# Reading an antibody interface on a Listeria SMI1/KNR4 family protein

A lone arginine sits among many aspartates and glutamates at the site we examine here. The target is an SMI1/KNR4 family protein from Listeria, possibly a single domain of it, and the binder is an antibody Fv. All structures and binding outcomes below are computed, and none has been measured.

Target sequence: MMKLSNPNGKVSEEDIQKFESINEFVLPQVYRAFLKDTNGGETEPSTFFISENEGASVLNSFFGLGDIYENLQDFIEIYDERLPDGFIPIGSDPGGNAICVSVNKDNSDNIYFWDHEEETENPNEMSNVFFLANDIEEFINNFYED

Starting antibody: VH: DVQLQESGPSLVKPSQTLSLTCSVTGDSITIGYWSWIRKFPGNRLEYMGYVSYRGSTLYNPSLKSRISITRDTSKNQYYLDLNSVTTEDTATYYCANLDRYYWGQGTLVTVSA VL: DIVLTQSPATLSVTPGNSVSLSCRASQSVKYDLHWYQQKSHESPRLLIKYGFLSVSGIPSRFRGRGRGTRFRLSINSVETEDFGMYFCQQQHNKVLTFGGGTKLEIK

A model of the two together, with the target as the first chain:
């Protein structure tokens, strides 16, 4: 059974709309609902599979909205111009890698792993990017105990 | 509360192997990245390498031929072996999990004839 | 290797005054630069990660700024417990490196 813990408090629809307006995107439907319901946090279990070559990792936490320690806006700035176009960093692992959601039309709500250790000069080549799930609910449901 | 504690000899002779243990309590070494860092006389810090939660390693290239970082998950411990030491390896050695901000207290290792 | 150059090597200050510490990287590390404090006989303590993100529980008088090759750590209204060594550290590539440090001491 998946457990989510959230120390960040709830966010309003207005908070999300402000975030979208500032960053000039529209959050995809499943992730938007997750953010409103949970507003970031930690999971138990937290281990997730990436691929045969990349192996598996553990979720550090999902980022949330607000004036909080690990917030979405700060990590958007930290990863600015490093992620593929339309990828929003929504969580991290212990190695400084990012979990991302796509706001792009073709892969909306899809969840990806961004491998910091294999970063290249052109992020849109996506050579260090690995598909994780069709949406965040599927991603979390695939977590397991290692 | 998470605690990291270095242990091992404080004096090692040149050409021997420096071997240290990091004992971890309050968290599992099967989560995250577990590092060794050293501080030389004169306050210079050097990142030595890590062993990950899956057992993979990364070593500073300057140490690559001499360093080994291993672990024993049943004891919740990880280890540093540094071969063929010289007096230039005299330093305070720290174990750490940098992503979760855990550091040991450090242990001074002197390499001297 | 990415070389981190910290300046000044030593900074003498009267408590209550504010200071700024510099770290320059030999090539861009984007935001992948972290600041540590180390007091005598203590382990290093992370203050700022990713150039500007304050770690939970760190006093607000510590602020980080910068990206790319030029980074600064500011300490507003220095307190007596702030004296010690300050290091920058990059995590941009697999070969992590530290700066040479700035010693903050009482004037």
């Amino acid at each position: 059974m998946m457990k989510l813990s959230n120390p960040n408090g709830k966010v309003s629809e207005e908070d999300i709309q402000k975030f979208e307006s500032i960053n000039e995107f529209v959050l995809p439907q499943v992730y938007r609902a997750f953010l409103k319901d949970t507003n970031g946090g930690e999971t138990e279990p937290s281990t997730f599979f990436i691929s045969e070559n990349e192996g598996a990792s553990v979720l550090n936490s999902f980022f949330g909205l607000g004036d909080i320690y690990e917030n979405l806006q700060d990590f958007i700035e930290i990863y600015d111009e490093r992620l593929p176009d339309g990828f929003i960093p929504i969580g991290s692992d212990p190695g400084g890698n990012a979990i991302c959601v796509s706001v792009n039309k073709d892969n909306s709500d899809n969840i990806y792993f961004w491998d910091h250790e294999e970063e290249t000069e052109n992020p849109n080549e996506m050579s260090n990017v690995f598909f994780l799930a069709n949406d965040i609910e599927e991603f979390i449901n695939n977590f397991y105990e290692d | 509360d998470v605690q990291l504690q270095e242990s091992g000899p404080s004096l090692v002779k040149p050409s021997q192997t420096l071997s240290l243990t990091c004992s971890v309590t309050g968290d599992s070494i099967t989560i995250g990245y577990w590092s060794w860092i050293r501080k030389f006389p004169g306050n210079r810090l050097e990142y030595m390498g890590y062993v990950s939660y899956r057992g993979s390693t990364l070593y500073n290239p300057s140490l690559k031929s001499r360093i080994s970082i291993t672990r024993d998950t049943s004891k919740n411990q990880y280890y540093l072996d540094l071969n063929s030491v010289t007096t230039e390896d005299t330093a305070t050695y720290y174990c750490a999990n940098l992503d979760r901000y855990y550091w040991g207290q450090g242990t001074l290792v002197t390499v001297s004839a | 290797d990415i070389v981190l150059t910290q300046s000044p090597a030593t900074l003498s200050v009267t408590p209550g005054n504010s200071v700024s510490l510099s770290c320059r990287a030999s090539q861009s590390v984007k935001y992948d630069l972290h600041w540590y404090q180390q007091k005598s006989h203590e382990s290093p303590r992370l203050l700022i990660k990713y150039g500007f993100l304050s770690v939970s529980g760190i006093p607000s008088r510590f602020r980080g700024r910068g990206r790319g090759t030029r980074f600064r750590l500011s300490i507003n209204s220095v307190e007596t417990e702030d004296f010690g060594m300050y290091f920058c550290q990059q995590q941009h590539n697999k070969v992590l490196t530290f700066g040479g440090g700035t010693k903050l001491e009482i004037k």

Numbering runs sequentially along each chain and follows no antibody convention. Each mutant is compared with the parent, meaning the best design so far.

## 1. Heavy-chain Y53W

Heavy-chain Tyr53, in CDR-H2, rests on target strand residues Ala56 and Ser57. The binder with Y53W is predicted to match the parent, which stays. The tryptophan gives up that packing and hydrogen-bonds to the backbone of target Glu54, apparently an even trade.

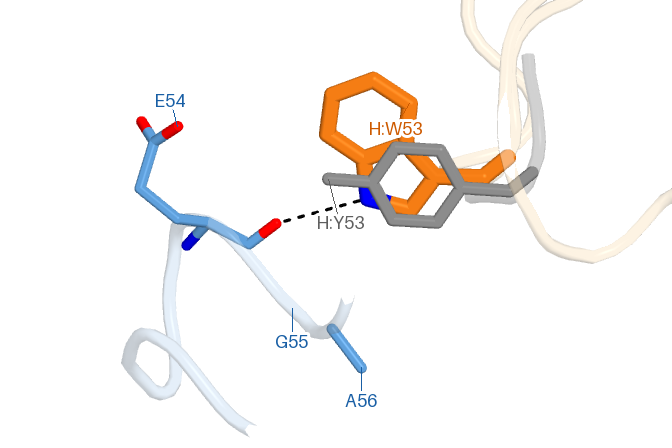
Heavy-chain Y53W near target Glu54, Gly55 and Ala56, with the old binder overlaid on the new pose, the old side chain gray, the new one orange and the target blue. Dashes in these pictures mark polar contacts in a single prediction; the text counts only contacts that most of the models share.

## 2. Light-chain V55W

Light-chain Val55, in CDR-L2, only grazes target Tyr69. Modelling V55W suggests essentially unchanged binding, so it is not kept. The larger side chain does lie against Tyr69, but extra contact with this loop residue seems to be worth little.

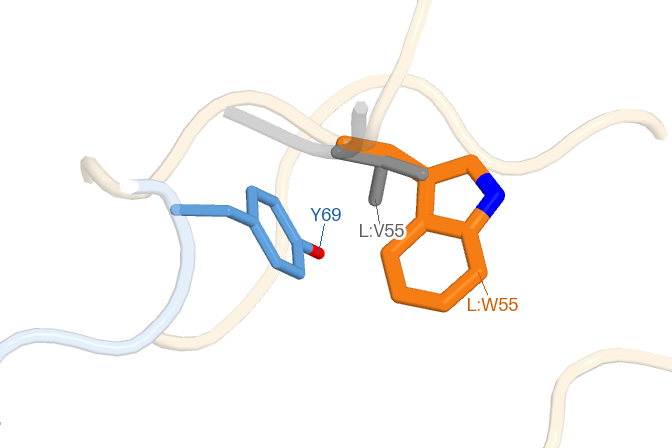
Light-chain V55W beside target Tyr69.

## 3. Light-chain Y31D and Y50W

Light-chain Tyr31, in CDR-L1, hydrogen-bonds to target Glu77 and packs against it and Ile78. Light-chain Tyr50, in CDR-L2, covers Phe75 and Ile78 on the same target helix. Once Y31D and Y50W are in the sequence, affinity is expected to be far lower, and the parent stands.

No reliable pose emerges. Aspartate could repel Glu77 and tryptophan could crowd the helix, but we cannot divide the blame.

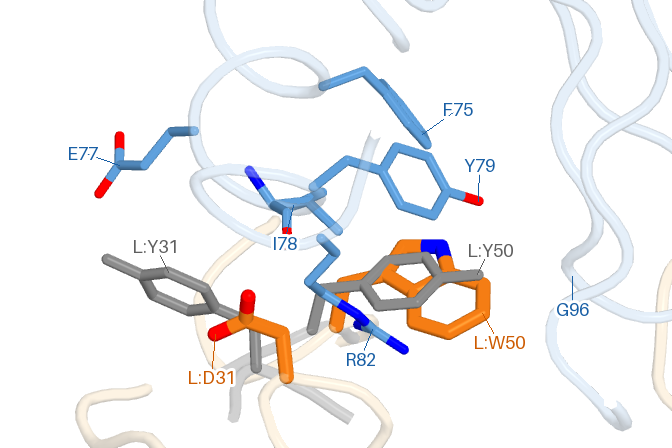
Light-chain Y31D and Y50W with target Phe75, Glu77, Ile78, Tyr79, Arg82 and Gly96.

## 4. Light-chain S56W and K94Y

Light-chain Ser56, in CDR-L2, touches target Tyr69, while Lys94, in CDR-L3, forms a salt bridge with target Glu118. Predicted binding after S56W and K94Y is on par with that of the parent, so neither is retained.

The tryptophan still meets Tyr69, and the new tyrosine finds no lasting partner. Either the salt bridge contributes little or the tryptophan offsets its loss.

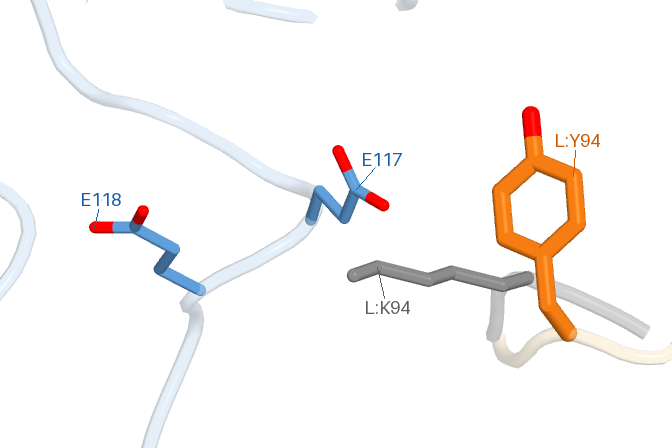
Light-chain K94Y near target Glu117 and Glu118.

## 5. Light-chain F52R

Light-chain Phe52, in CDR-L2, lies across target Asp74 and Ile78. When introduced into this binder, F52R is predicted to impair binding and is dropped.

The arginine forms salt bridges with Asp74 and Glu77, and light-chain Leu53 picks up contact with Ile78. Charges must shed water to pair, so the bridges probably fail to repay the loss of a ring on the helix.

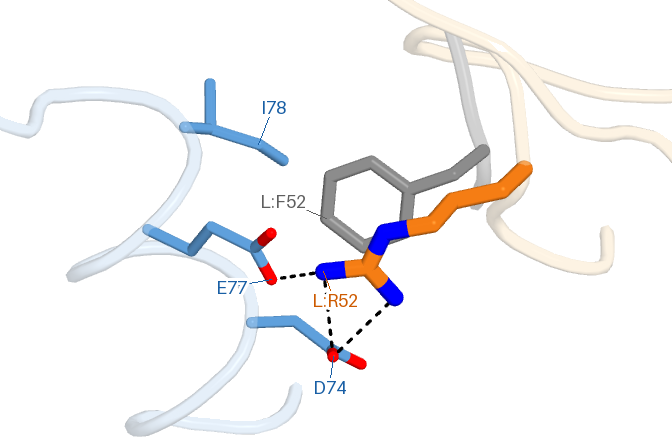
Light-chain F52R with target Asp74, Glu77 and Ile78.

## 6. Heavy-chain Y101F

Heavy-chain Tyr101, in CDR-H3, has no persistent contact with the target. The binder with Y101F roughly equals the parent in predicted binding and is not adopted. Phenylalanine makes no lasting contact either, so the missing hydroxyl appears unimportant.

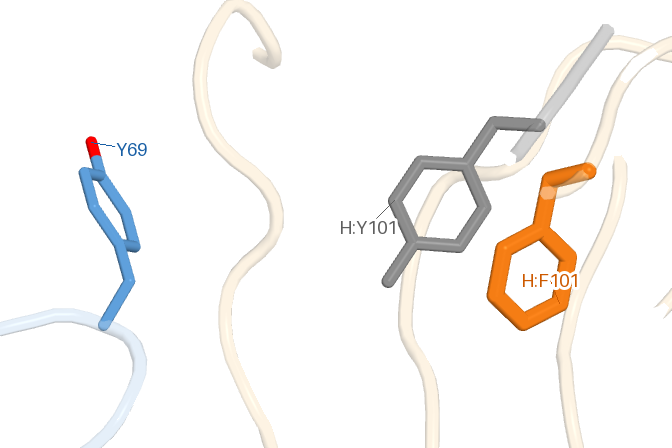
Heavy-chain Y101F and target Tyr69.

## 7. Heavy-chain I31R and Y53S

Heavy-chain Ile31, in CDR-H1, packs against target Val58, next to where heavy-chain Tyr53 meets target Ala56 and Ser57. Modelling I31R with Y53S suggests about the same binding, leaving the parent in place.

Arginine keeps the Val58 contact, while serine loses touch with the target. Together with mutant 1, this suggests that the Tyr53 packing is dispensable, although compensation by the arginine is possible.

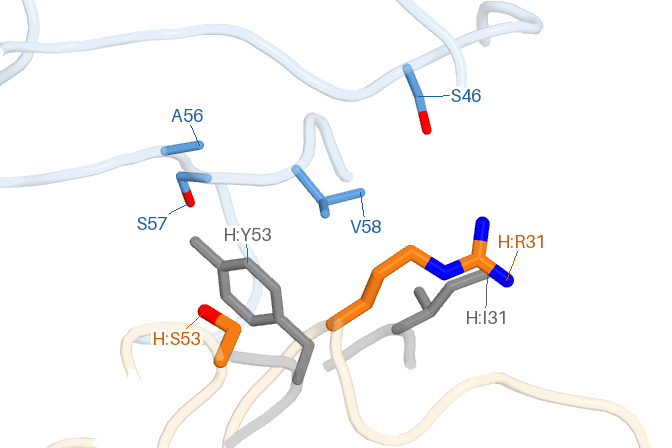
Heavy-chain I31R and Y53S near target Ser46, Ala56, Ser57 and Val58.

## 8. Light-chain Y50I

Light-chain Tyr50, which covers target Phe75 and Ile78, now changes alone. With Y50I in the sequence, affinity is expected to fall sharply, and the replacement is discarded.

The complex cannot be modelled with confidence. Isoleucine is hydrophobic, but it is shorter and branched, and probably cannot reproduce the fit of the tyrosine. Since the tryptophan-containing mutant 3 also fares badly, exact shape may matter here.

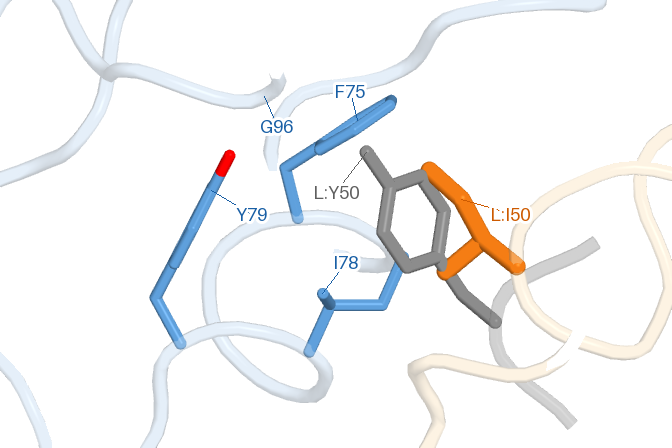
Light-chain Y50I with target Phe75, Ile78, Tyr79 and Gly96.

## 9. Heavy-chain Y101F and light-chain Y31R

Heavy-chain Tyr101 has no steady partner, whereas light-chain Tyr31 hydrogen-bonds to target Glu77 and packs on it and Ile78. Computed binding after Y101F and Y31R is worse than that of the parent, which remains.

Phe101 again makes no stable contact and is neutral alone, so Y31R is the likely cause. Yet the arginine keeps the packing, forms a salt bridge with Glu77 and hydrogen-bonds to its backbone. Heavy-chain Arg54 also gains a hydrogen bond to the backbone of target Glu54. These contacts do not explain the decline; perhaps a rigid ring fits better than a flexible chain.

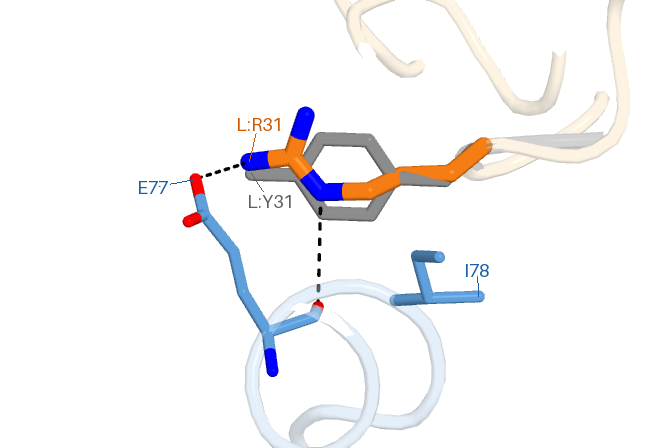
Light-chain Y31R against target Glu77 and Ile78.

## 10. Light-chain F52N and L53I

In CDR-L2, light-chain Phe52 contacts target Asp74 and Ile78, and Leu53 contacts target Asp74 and Phe75. Introduced together, F52N and L53I are predicted to impair binding severely, and both are set aside.

The pose becomes uncertain. Losing the ring at position 52 would fit mutant 5, but the altered branching at position 53 may also contribute.

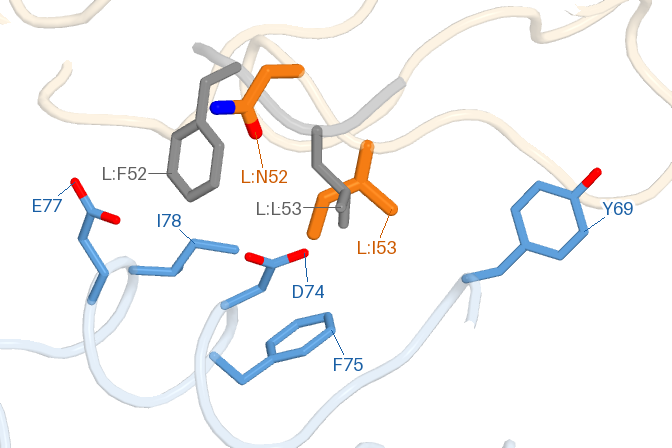
Light-chain F52N and L53I with target Tyr69, Asp74, Phe75, Glu77 and Ile78.

## 11. Light-chain L53R and H92E

Light-chain Leu53 sits on target Asp74 and Phe75, and His92, in CDR-L3, brushes target Arg82 and His116. The binder with L53R and H92E is predicted to underperform the parent and goes no further.

The arginine packs on Tyr69 and Phe75, hydrogen-bonds to the Tyr69 backbone, and forms salt bridges with target Glu70 and Asp74. Meanwhile, light-chain Lys49 loses its bridge to Glu70, and light-chain Tyr50 loses Phe75. The new glutamate only skims His116. Disturbed neighbours may outweigh the new contacts, though neither replacement is tested alone.

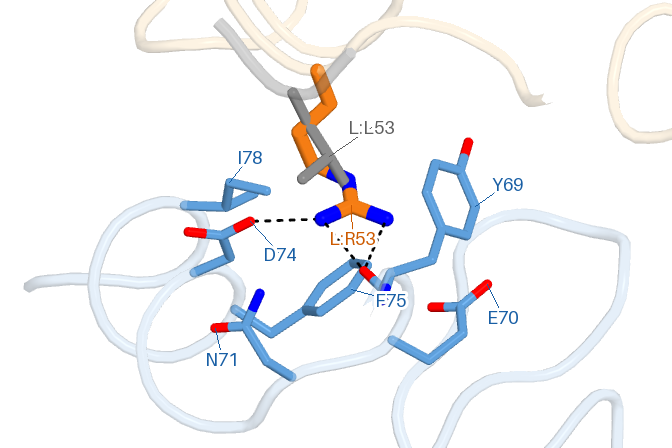
Light-chain L53R among target Tyr69, Glu70, Asn71, Asp74, Phe75 and Ile78.

## 12. Heavy-chain I31Y

Heavy-chain Ile31 packs only against target Val58. Modelling I31Y suggests better binding, and this mutant becomes the parent.

Tyrosine keeps Val58, extends to target Ser57 and hydrogen-bonds to target Asp146. It probably helps by combining a broad face for the strand with a polar tip. The arginine in mutant 7 is also long, but makes neither added contact.

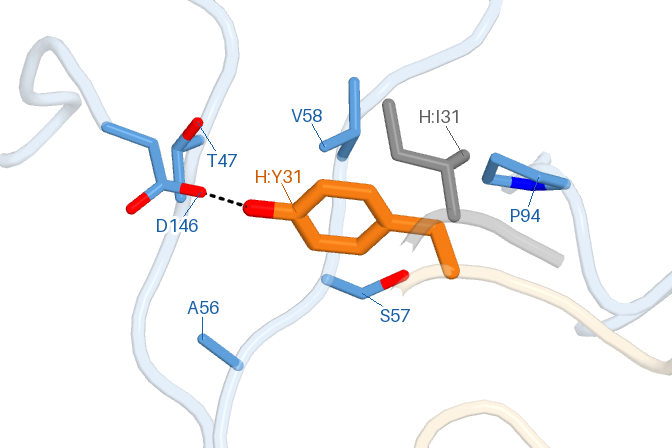
Heavy-chain I31Y with target Thr47, Ala56, Ser57, Val58, Pro94 and Asp146, the old binder overlaid on the new pose.

## 13. Heavy-chain Y33L and D99N

In the new parent, heavy-chain Tyr33, in CDR-H1, touches target Gly95 and Glu117, and Asp99, in CDR-H3, lies on target Gly95 and Gly96. Once Y33L and D99N are in the sequence, affinity is expected to be higher, and both are carried forward.

Leucine retains only Glu117, while asparagine contacts target Pro94 as well as both glycines. Removing a negative charge may ease close approach to this acidic target, but the leucine could equally contribute.

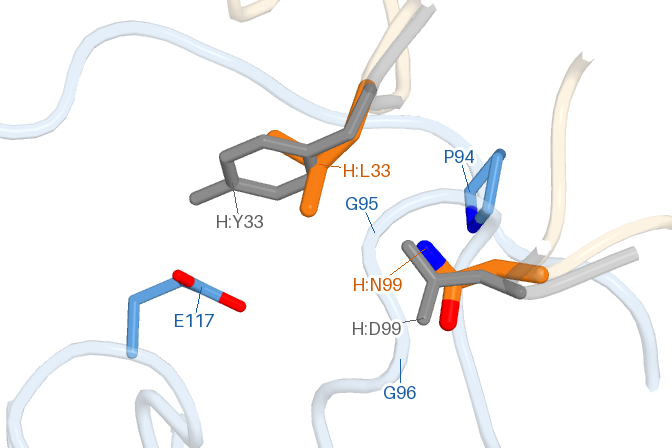
Heavy-chain Y33L and D99N near target Pro94, Gly95, Gly96 and Glu117.

## 14. Heavy-chain L58T

Heavy-chain Leu58, in CDR-H2, makes no sustained contact with the target. Predicted binding after L58T is better than that of the parent, so the replacement is kept.

Threonine does not engage the target either. However, heavy-chain Leu33 now reaches target Gly95, and heavy-chain Arg54 gains a salt bridge with target Glu117. The effect is presumably indirect, perhaps through the way the loops settle.

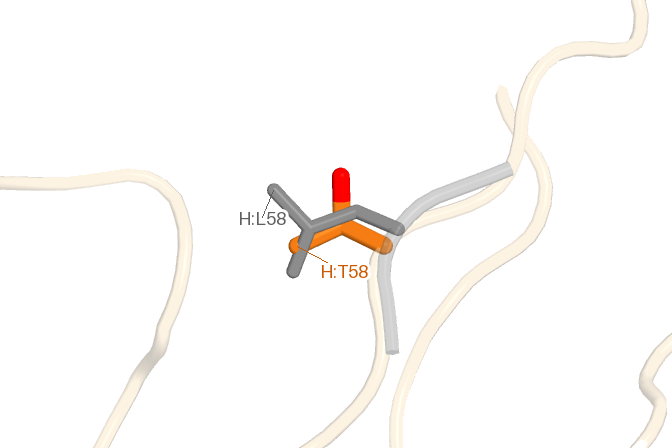
Heavy-chain L58T, with no target residue close enough to be drawn.

## 15. Light-chain Y31V

Light-chain Tyr31 still hydrogen-bonds to target Glu77 and rests on it and Ile78. When introduced into this binder, Y31V is predicted to weaken binding greatly and is rejected.

Valine reaches only Ile78. Light-chain Phe52 gains contact with Glu77, but light-chain Tyr50 loses Phe75. Alongside the aspartate and arginine mutants, this suggests that the tyrosine's shape and hydrogen bond work together, and may also support neighbouring rings.

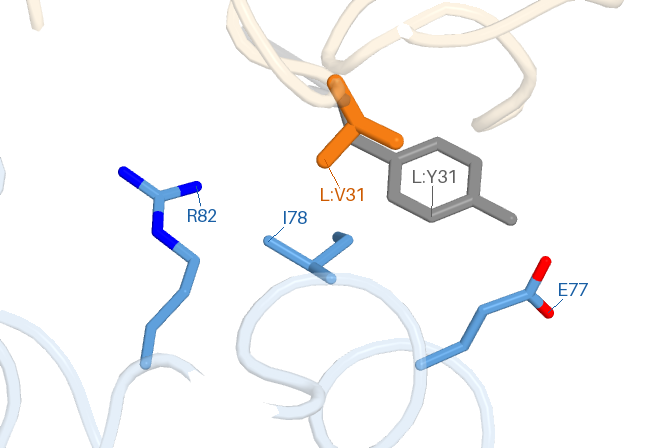
Light-chain Y31V with target Glu77, Ile78 and Arg82.

## 16. Light-chain D32H and S54V

Light-chain Asp32, in CDR-L1, forms a salt bridge with the site's lone arginine, target Arg82, and lies near the like-charged target Glu119. Light-chain Ser54, in CDR-L2, touches target Tyr69. The binder with D32H and S54V is predicted to fall far below the parent, which is retained.

No trustworthy pose is found. Losing the partner of Arg82 is a plausible cause, but the valine cannot be ruled out.

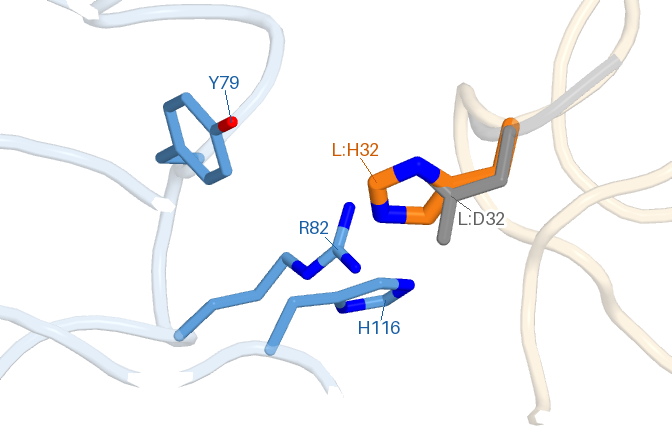
Light-chain D32H near target Tyr79, Arg82 and His116, with the mutant overlaid on the parent's pose.

## What the target wants

The best design is mutant 14, carrying heavy-chain I31Y, Y33L, L58T and D99N with an unchanged light chain. It is predicted to bind far better than the starting antibody, and its interface is modelled with confidence.

Final antibody: VH: DVQLQESGPSLVKPSQTLSLTCSVTGDSITYGLWSWIRKFPGNRLEYMGYVSYRGSTTYNPSLKSRISITRDTSKNQYYLDLNSVTTEDTATYYCANLNRYYWGQGTLVTVSA VL: DIVLTQSPATLSVTPGNSVSLSCRASQSVKYDLHWYQQKSHESPRLLIKYGFLSVSGIPSRFRGRGRGTRFRLSINSVETEDFGMYFCQQQHNKVLTFGGGTKLEIK

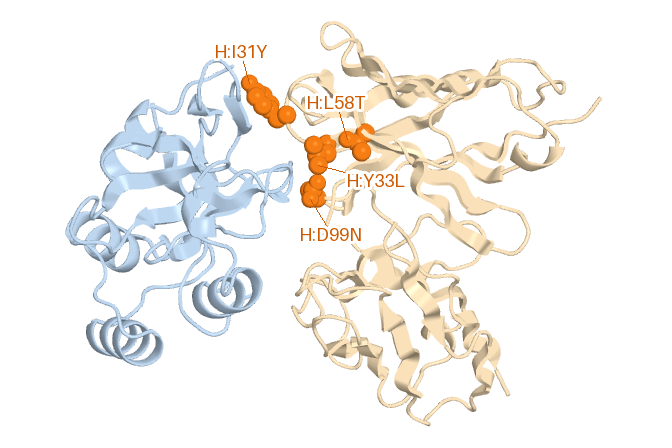
The whole final complex, with the target pale blue, the binder pale orange and the side chains that differ from the start shown as orange spheres.

On the target helix spanning Asp74 to Ile78, the predictions favor light-chain tyrosines at 31 and 50 and phenylalanine at 52. They also support leaving light-chain Leu53 and the pairing of light-chain Asp32 with target Arg82 intact, although that evidence comes from double replacements.

On the target strand around Val58, they favor heavy-chain Tyr31, a ring with a hydroxyl that can reach target Asp146. Near target Pro94 to Gly96, they favor the uncharged combination of heavy-chain Leu33 and Asn99. Heavy-chain Thr58 seems to help from outside the interface, in a design where heavy-chain Arg54 pairs with target Glu54, Asp115 and Glu117.

Added bulk near target Tyr69 brings no predicted gain. Above all, the predictions argue against shrinking the light-chain rings on the helix or exchanging them for arginine: even on this acidic surface, new salt bridges appear to be a poor substitute for well-fitted packing.